Side-chain replacements in a minibinder against a MarR-family regulator

The site on this MarR-family DNA-binding transcriptional regulator from Rhizobiaceae mixes nonpolar helix surfaces and aromatic loop residues with charged side chains, many of them arginines. A binder must cover the nonpolar parts without stranding polar groups away from water. All structures and binding outcomes described here were computed, not measured.

Target sequence: MSTLMDPPVDDTYRSLGYALKRAQQALRGHLDNQLRHIGLTTPQYSVLAGLEFSAGLSSADLARRAFVTPQTMQSIIATLERDGLIKRMAHPVRGRVLTTELTPKGRTALCAAHKIAGDAETIARNAVAPDNPEIIYAALLRIAEAMR

Starting binder, 94 residues in three helices: SKEEEAAERFFKLIEKQIKFIFEDLFEEAEDEEDPEERKAELAEYKAEVDEKFESMKKAYREAVKAGDPEEAKALLKEIKRFHISFIYFNWLLN

Predicted structure:
Amino acid sequence: MSTLMDPPVDDTYRSLGYALKRAQQALRGHLDNQLRHIGLTTPQYSVLAGLEFSAGLSSADLARRAFVTPQTMQSIIATLERDGLIKRMAHPVRGRVLTTELTPKGRTALCAAHKIAGDAETIARNAVAPDNPEIIYAALLRIAEAMR
Amino acid sequence: SKEEEAAERFFKLIEKQIKFIFEDLFEEAEDEEDPEERKAELAEYKAEVDEKFESMKKAYREAVKAGDPEEAKALLKEIKRFHISFIYFNWLLN
């Protein structure tokens, strides 16, 4: 009588870590591609989103909140200002400090970008069917917590 | 109602995500040159986010209490926008 062999294990092909990498890269690539159609990069979308709930911040304040260098944030802000999506204004009290606000064009672009992000979420949630996406979400959070 | 119960479950999910994101930011602050100053800045930032979210939830609950379903629906849409904006600000800069 032959012994039953354990199924072969190939952690390279079935690595949870590699699967997470592939999924994140695909989602990021999809967002990059869709946002490009409306003239935005994902970092630009991120900064516009931050300005929606943080009026009156300087680019330095935004950089600190986002844990990016001031140079990185200045580069993004400069492009957004050139494209008319934000405006910089003198601080009402500290006159040489510039604060950053969305323009009407910027708010319109942000709304379109939010739709793109929402559609991407829908694609991801539909892709796991028939599995329940809430179970997937909870499992991912458990993995994150275990690695802290 | 079912809609009100779903909205309250959604609020709890947002609360969880705010908590997780700030936990990560506070942990990253430990690597800063002055971790205590950085944590104080993050605490102020968290307080602003929490206050904005509490204000939006309060407005929604007041619209429900007033029997104004169109205002309640508009406020849920705003809360969804807030949630998405907070996530993508904290995620996509690298």

Each variant was compared with its parent, the best design up to that point.

F89E with L93T gave far weaker predicted binding than the parent. In the binder's third helix, Phe89 had packed against target Gly50, Phe53, Leu62, Arg65 and Ala66, while Leu93 in the tail lay on target Pro43, Ser46 and Ala66. The variant could not be placed reliably on the target. Putting charged and polar groups on this largely nonpolar surface was a plausible cause, although the two effects could not be separated.

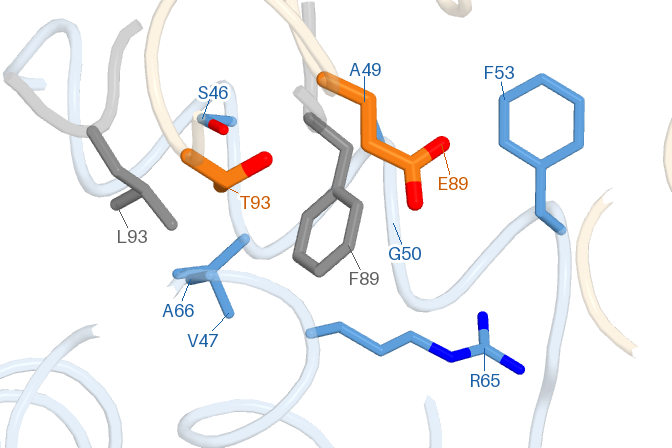
F89E and L93T near target Ser46, Phe53, Arg65 and Ala66, with old side chains gray, new ones orange and target residues blue. In every panel, a dashed line is a polar contact in that particular model; only those that persist from model to model count as bonds in the text.

Under R38Y, predicted affinity held steady. Arg38, in the binder's second helix, had hydrogen-bonded to the backbone of target Arg64 and packed against Arg64 and Phe67. Tyrosine lost the bond but kept the packing, and the parent was retained.

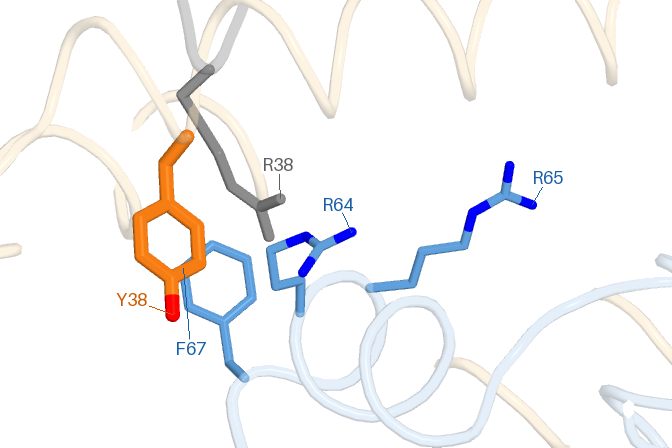
R38Y beside target Arg64, Arg65 and Phe67.

The variant with E48Q and L92I was expected to bind more weakly than the parent. In the second helix, Gln48 reduced a salt bridge with target Arg65 to a neutral hydrogen bond. In the third, the β-branched Ile92 traded target Tyr45 for Ser46 and lost a backbone hydrogen bond to target Arg28. Either change could have been responsible.

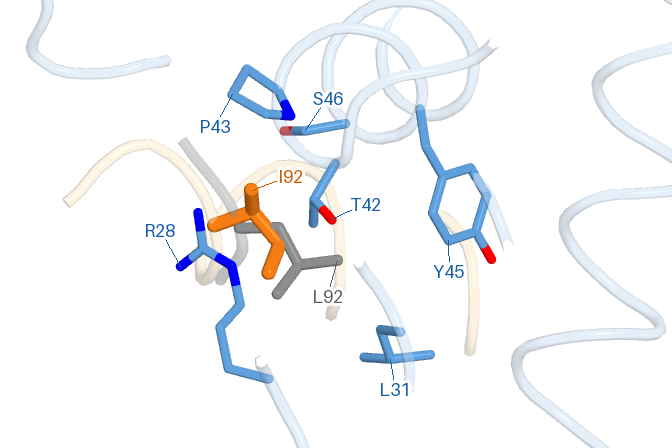
L92I among target Arg28, Thr42, Tyr45 and Ser46.

Together, R38W and E48D pushed modelled binding downward. Trp38 packed on target Arg64 and Phe67 without the backbone hydrogen bond, and the shorter Asp48 still paired with target Arg65. Binder Glu41 also came near target Asp61, a possible repulsion. Neither replacement could be singled out.

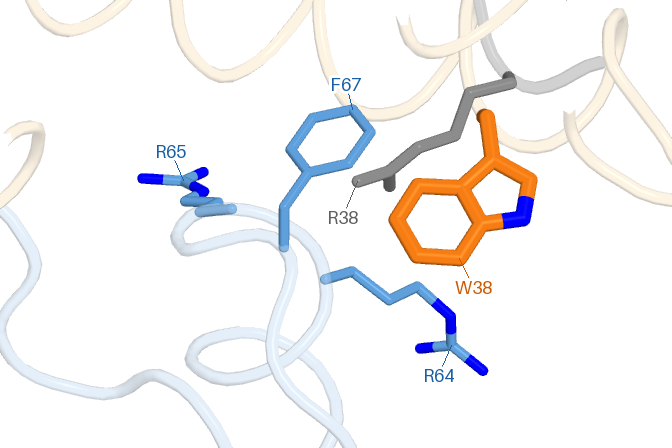
R38W beside target Arg64, Arg65 and Phe67.

For F89S, the predicted advantage lay with the parent. Serine kept the backbone hydrogen bond to target Ser46 but gave up all of the ring's packing, including that on target Phe53, Leu62 and Ala66. This suggested that the position needed nonpolar bulk.

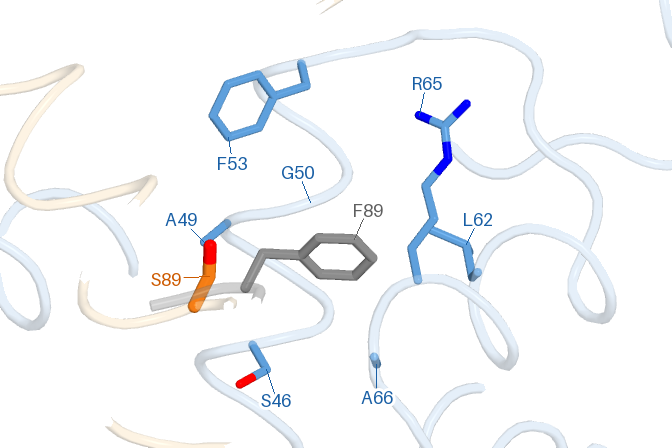
F89S facing target Gly50, Phe53, Leu62, Arg65 and Ala66.

With I84L and Y88I, predicted affinity rose, and this variant became the parent. Both positions lay in the third helix. Leu84 kept the contact with target His114 and added Ala117, which Tyr88 had previously covered. Ile88 stayed on target Tyr45, kept its backbone hydrogen bond to Ser46, and gained packing on Ser46 and Ala49. Binder Leu92 also reached target Leu31. The aliphatic pair may have fitted more closely among these small residues, but the gain belonged to both replacements jointly.

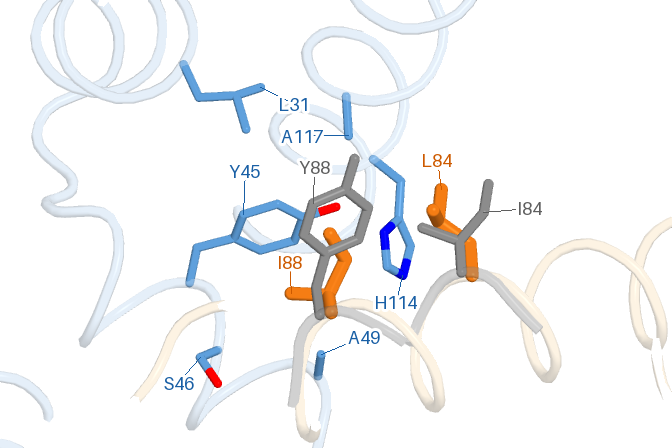
Y88I and I84L against target Tyr45, Ser46, Ala49, His114 and Ala117.

On the new parent, R38Y was expected to leave binding about the same. This time tyrosine reproduced both the hydrogen bond to the target Arg64 backbone and the packing on Arg64 and Phe67, so the positive charge seemed dispensable. The parent was kept.

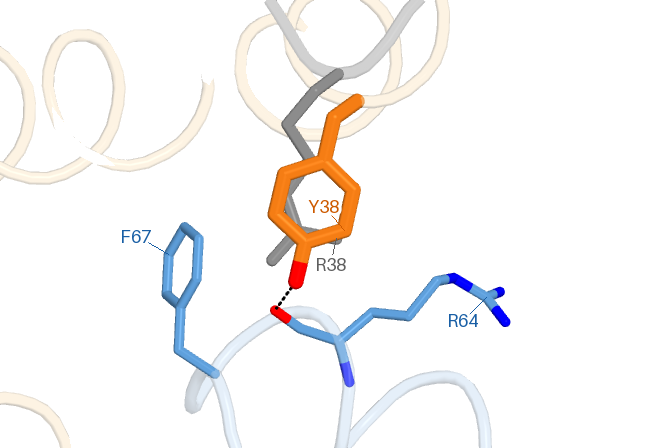
R38Y beside target Arg64 and Phe67.

S85H drove predicted binding sharply down. Ser85, in the third helix, had packed on target Ala49 and Phe53 while hydrogen-bonding to Glu52 and His114. Histidine kept the bond to His114 but lost the one to Glu52 and the contact with Ala49. Binder Leu42 and Phe86 also left their target partners, suggesting that the ring was too large and shifted the binder.

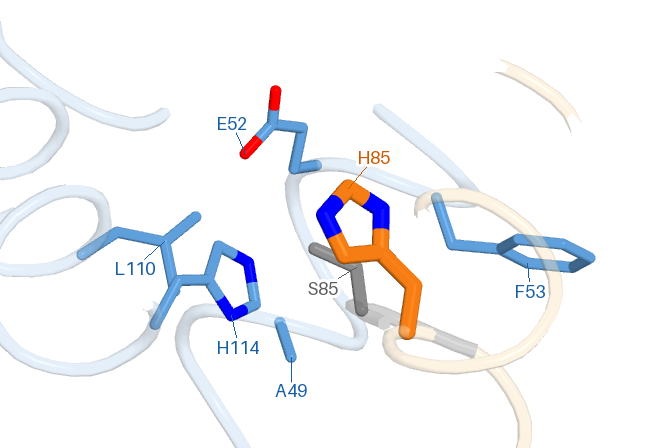
S85H among target Ala49, Glu52, Phe53 and His114.

R81N tied with the parent in predicted binding and was not adopted. Arg81, in the third helix, had formed a salt bridge with target Glu52 and packed on His114, whereas the shorter asparagine only grazed them. That ion pair apparently contributed little.

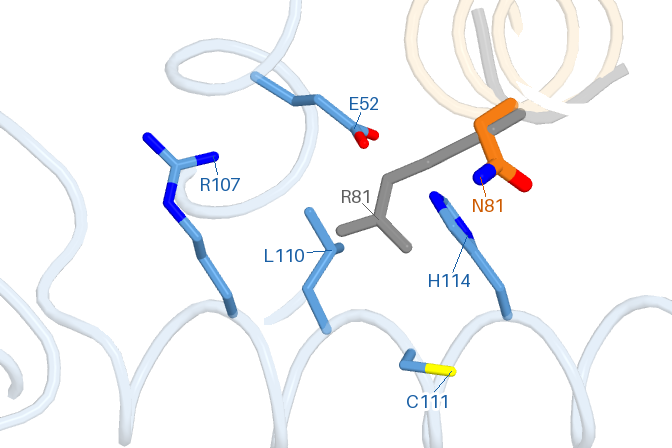
R81N near target Glu52 and His114.

Under E23R and E41I, modelled affinity was essentially unchanged, and the parent stayed. In the first helix, Arg23 gained a salt bridge with target Glu145 but lay against the like-charged Arg148. In the second, Ile41 packed on target Arg64, which Glu41 had hardly reached. Lost packing by binder Glu28, Arg38 and Phe89 may have offset these gains.

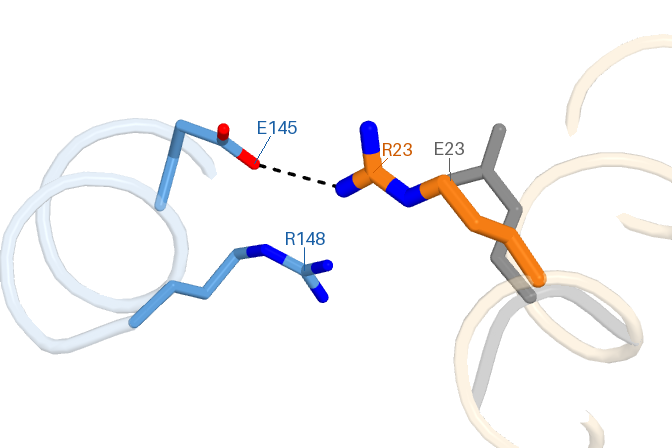
E23R beside target Glu145 and Arg148.

The variant with E27D and F86Y was expected to bind on par with the parent and was set aside. Asp27, in the first helix, preserved the salt bridge with target Arg148. Tyr86, in the third, packed on target Phe53 as phenylalanine had.

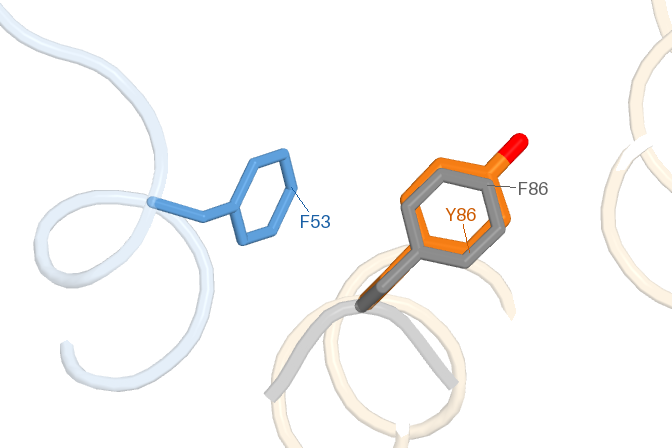
F86Y against target Phe53.

E27L with F86Y moved predicted binding in neither direction and was not kept. Tyr86 again rested on target Phe53, but Leu27 gave up the salt bridge and scarcely met target Arg148. This pairing also appeared expendable, perhaps because water competes well for such charges.

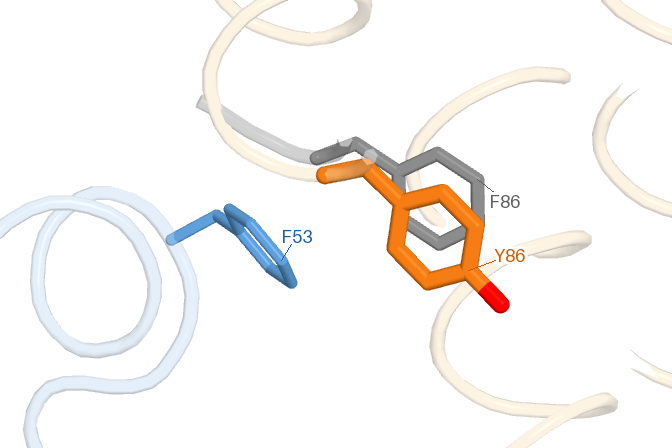
F86Y beside target Phe53.

For F86L with W91A, the prediction favored the parent. Trp91, near the end of the third helix, had covered target Leu27, Arg28 and Leu31, where alanine made no lasting contact. Leu86 only brushed target Phe53, and binder Phe82 and Leu92 also lost packing. Removing aromatic surface probably explained the decline, though the share of each position was unresolved.

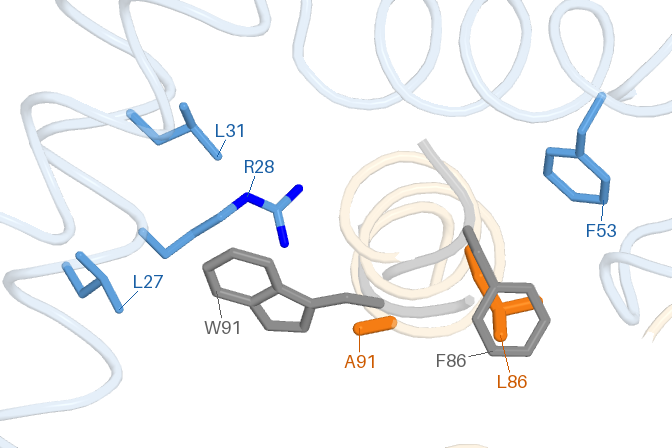
W91A and F86L with target Leu27, Arg28, Leu31 and Phe53.

With E28M and R38Y, predicted affinity went up, and both were carried forward. Met28, in the first helix, packed on target Phe67 as glutamate had, and Tyr38 kept the arginine's contacts with target Arg64 and Phe67. Because R38Y alone had been neutral on this parent, the gain probably came from methionine or from the combination. A flexible nonpolar chain should suit an aromatic ring better than a carboxylate does.

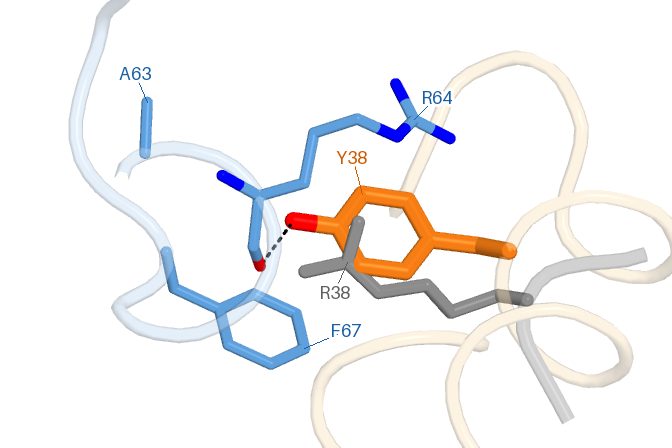
R38Y beside target Ala63, Arg64 and Phe67.

The W91L variant was expected to bind less tightly than the parent. Leucine did not maintain the tryptophan's contacts with target Leu27, Arg28 and Leu31, and binder Leu92 came away from target Arg28 and Tyr45. Consistent with the alanine variant, this patch seemed to require the reach and breadth of the indole.

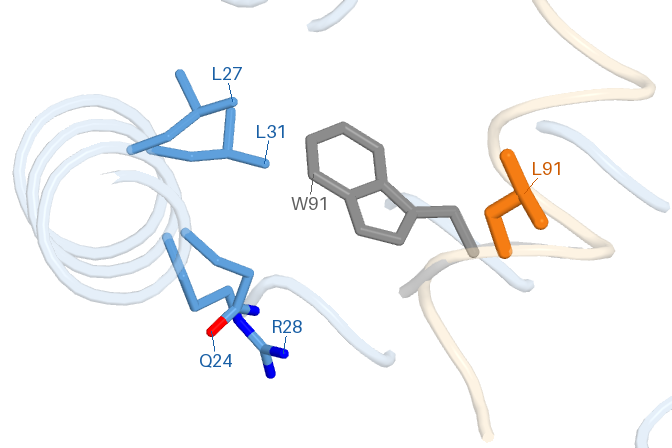
W91L facing target Leu27, Arg28 and Leu31.

L25K pushed modelled binding upward and became part of the parent. Leu25, in the first helix, had simply packed on target Phe67. Lysine kept that contact and added a hydrogen bond to the backbone of target Arg65, plausibly because its long hydrocarbon stem could cover the ring while its amine reached a carbonyl. Packing on target Phe53 was also redistributed, with binder Arg81 gaining it and binder Tyr45, Phe86 and Phe89 losing it.

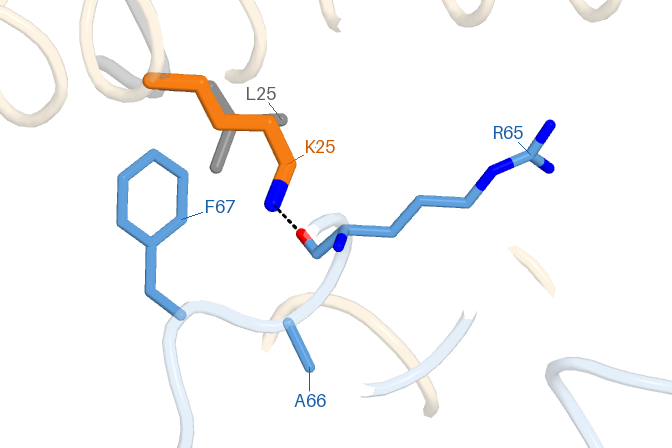
L25K beside target Arg65, Ala66 and Phe67.

For Y45Q, the parent held the predicted advantage. In the second helix, glutamine still packed on target Arg65, but binder Tyr38 lost its hydrogen bond to the target Arg64 backbone. Binder Glu41 ceded its salt bridge with that arginine to binder Glu37 and approached target Asp61. The tyrosine ring may have steadied this region.

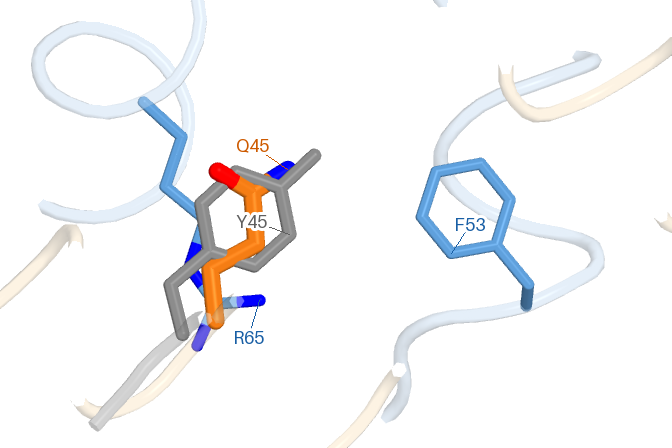
Y45Q near target Phe53 and Arg65.

Under L93M, predicted affinity stayed level, and the parent was retained. Methionine kept target Pro43, Ser46 and Ala66, left Val47, and reached Val68 and Ile76. Binder Ile88 and Leu92 lost their backbone hydrogen bonds to the target, possibly cancelling any benefit from the longer reach.

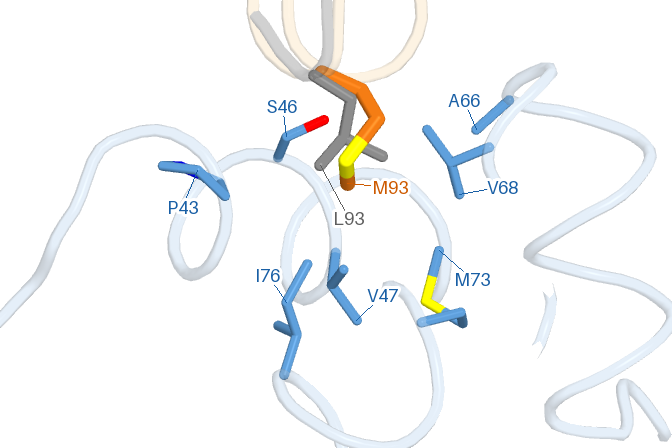
L93M among target Pro43, Ser46, Val47, Ala66, Val68 and Ile76.

The best design overall carried L25K, E28M, R38Y, I84L and Y88I. It had a confidently modelled interface and was predicted to bind far better than the starting design.

Final sequence: SKEEEAAERFFKLIEKQIKFIFEDKFEMAEDEEDPEEYKAELAEYKAEVDEKFESMKKAYREAVKAGDPEEAKALLKEIKRFHLSFIIFNWLLN

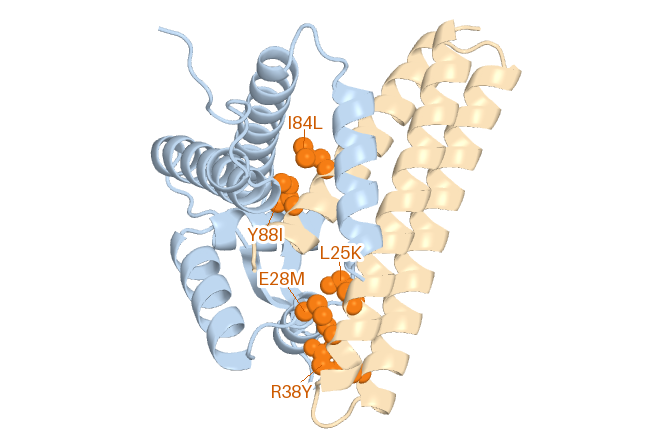
The final complex, with the target pale blue, the binder pale orange and side chains that differ from the start shown as orange spheres.

The predictions favored an interface carried by the end of the binder's third helix. It called for large aromatic residues at Phe89, against target Leu62, Arg65 and Ala66, and at Trp91, over target Leu27, Arg28 and Leu31. Small, polar Ser85 suited the space by target Glu52 and His114. Binder Leu84 and Ile88 were favored as a pair, with leucine at position 92 and leucine or methionine at 93 completing the nonpolar face.

Around target Arg64 to Phe67, the predictions favored binder Lys25 for combining packing with a backbone hydrogen bond, Met28 together with Tyr38, and the ring of binder Tyr45. Binder Glu48 was best left paired with target Arg65, although it was never varied alone. The salt bridges from binder positions 27 and 81 appeared optional. The changes to avoid were added bulk at binder position 85, smaller side chains at 89 or 91, glutamine at 45, and polar groups at 89 and 93 together.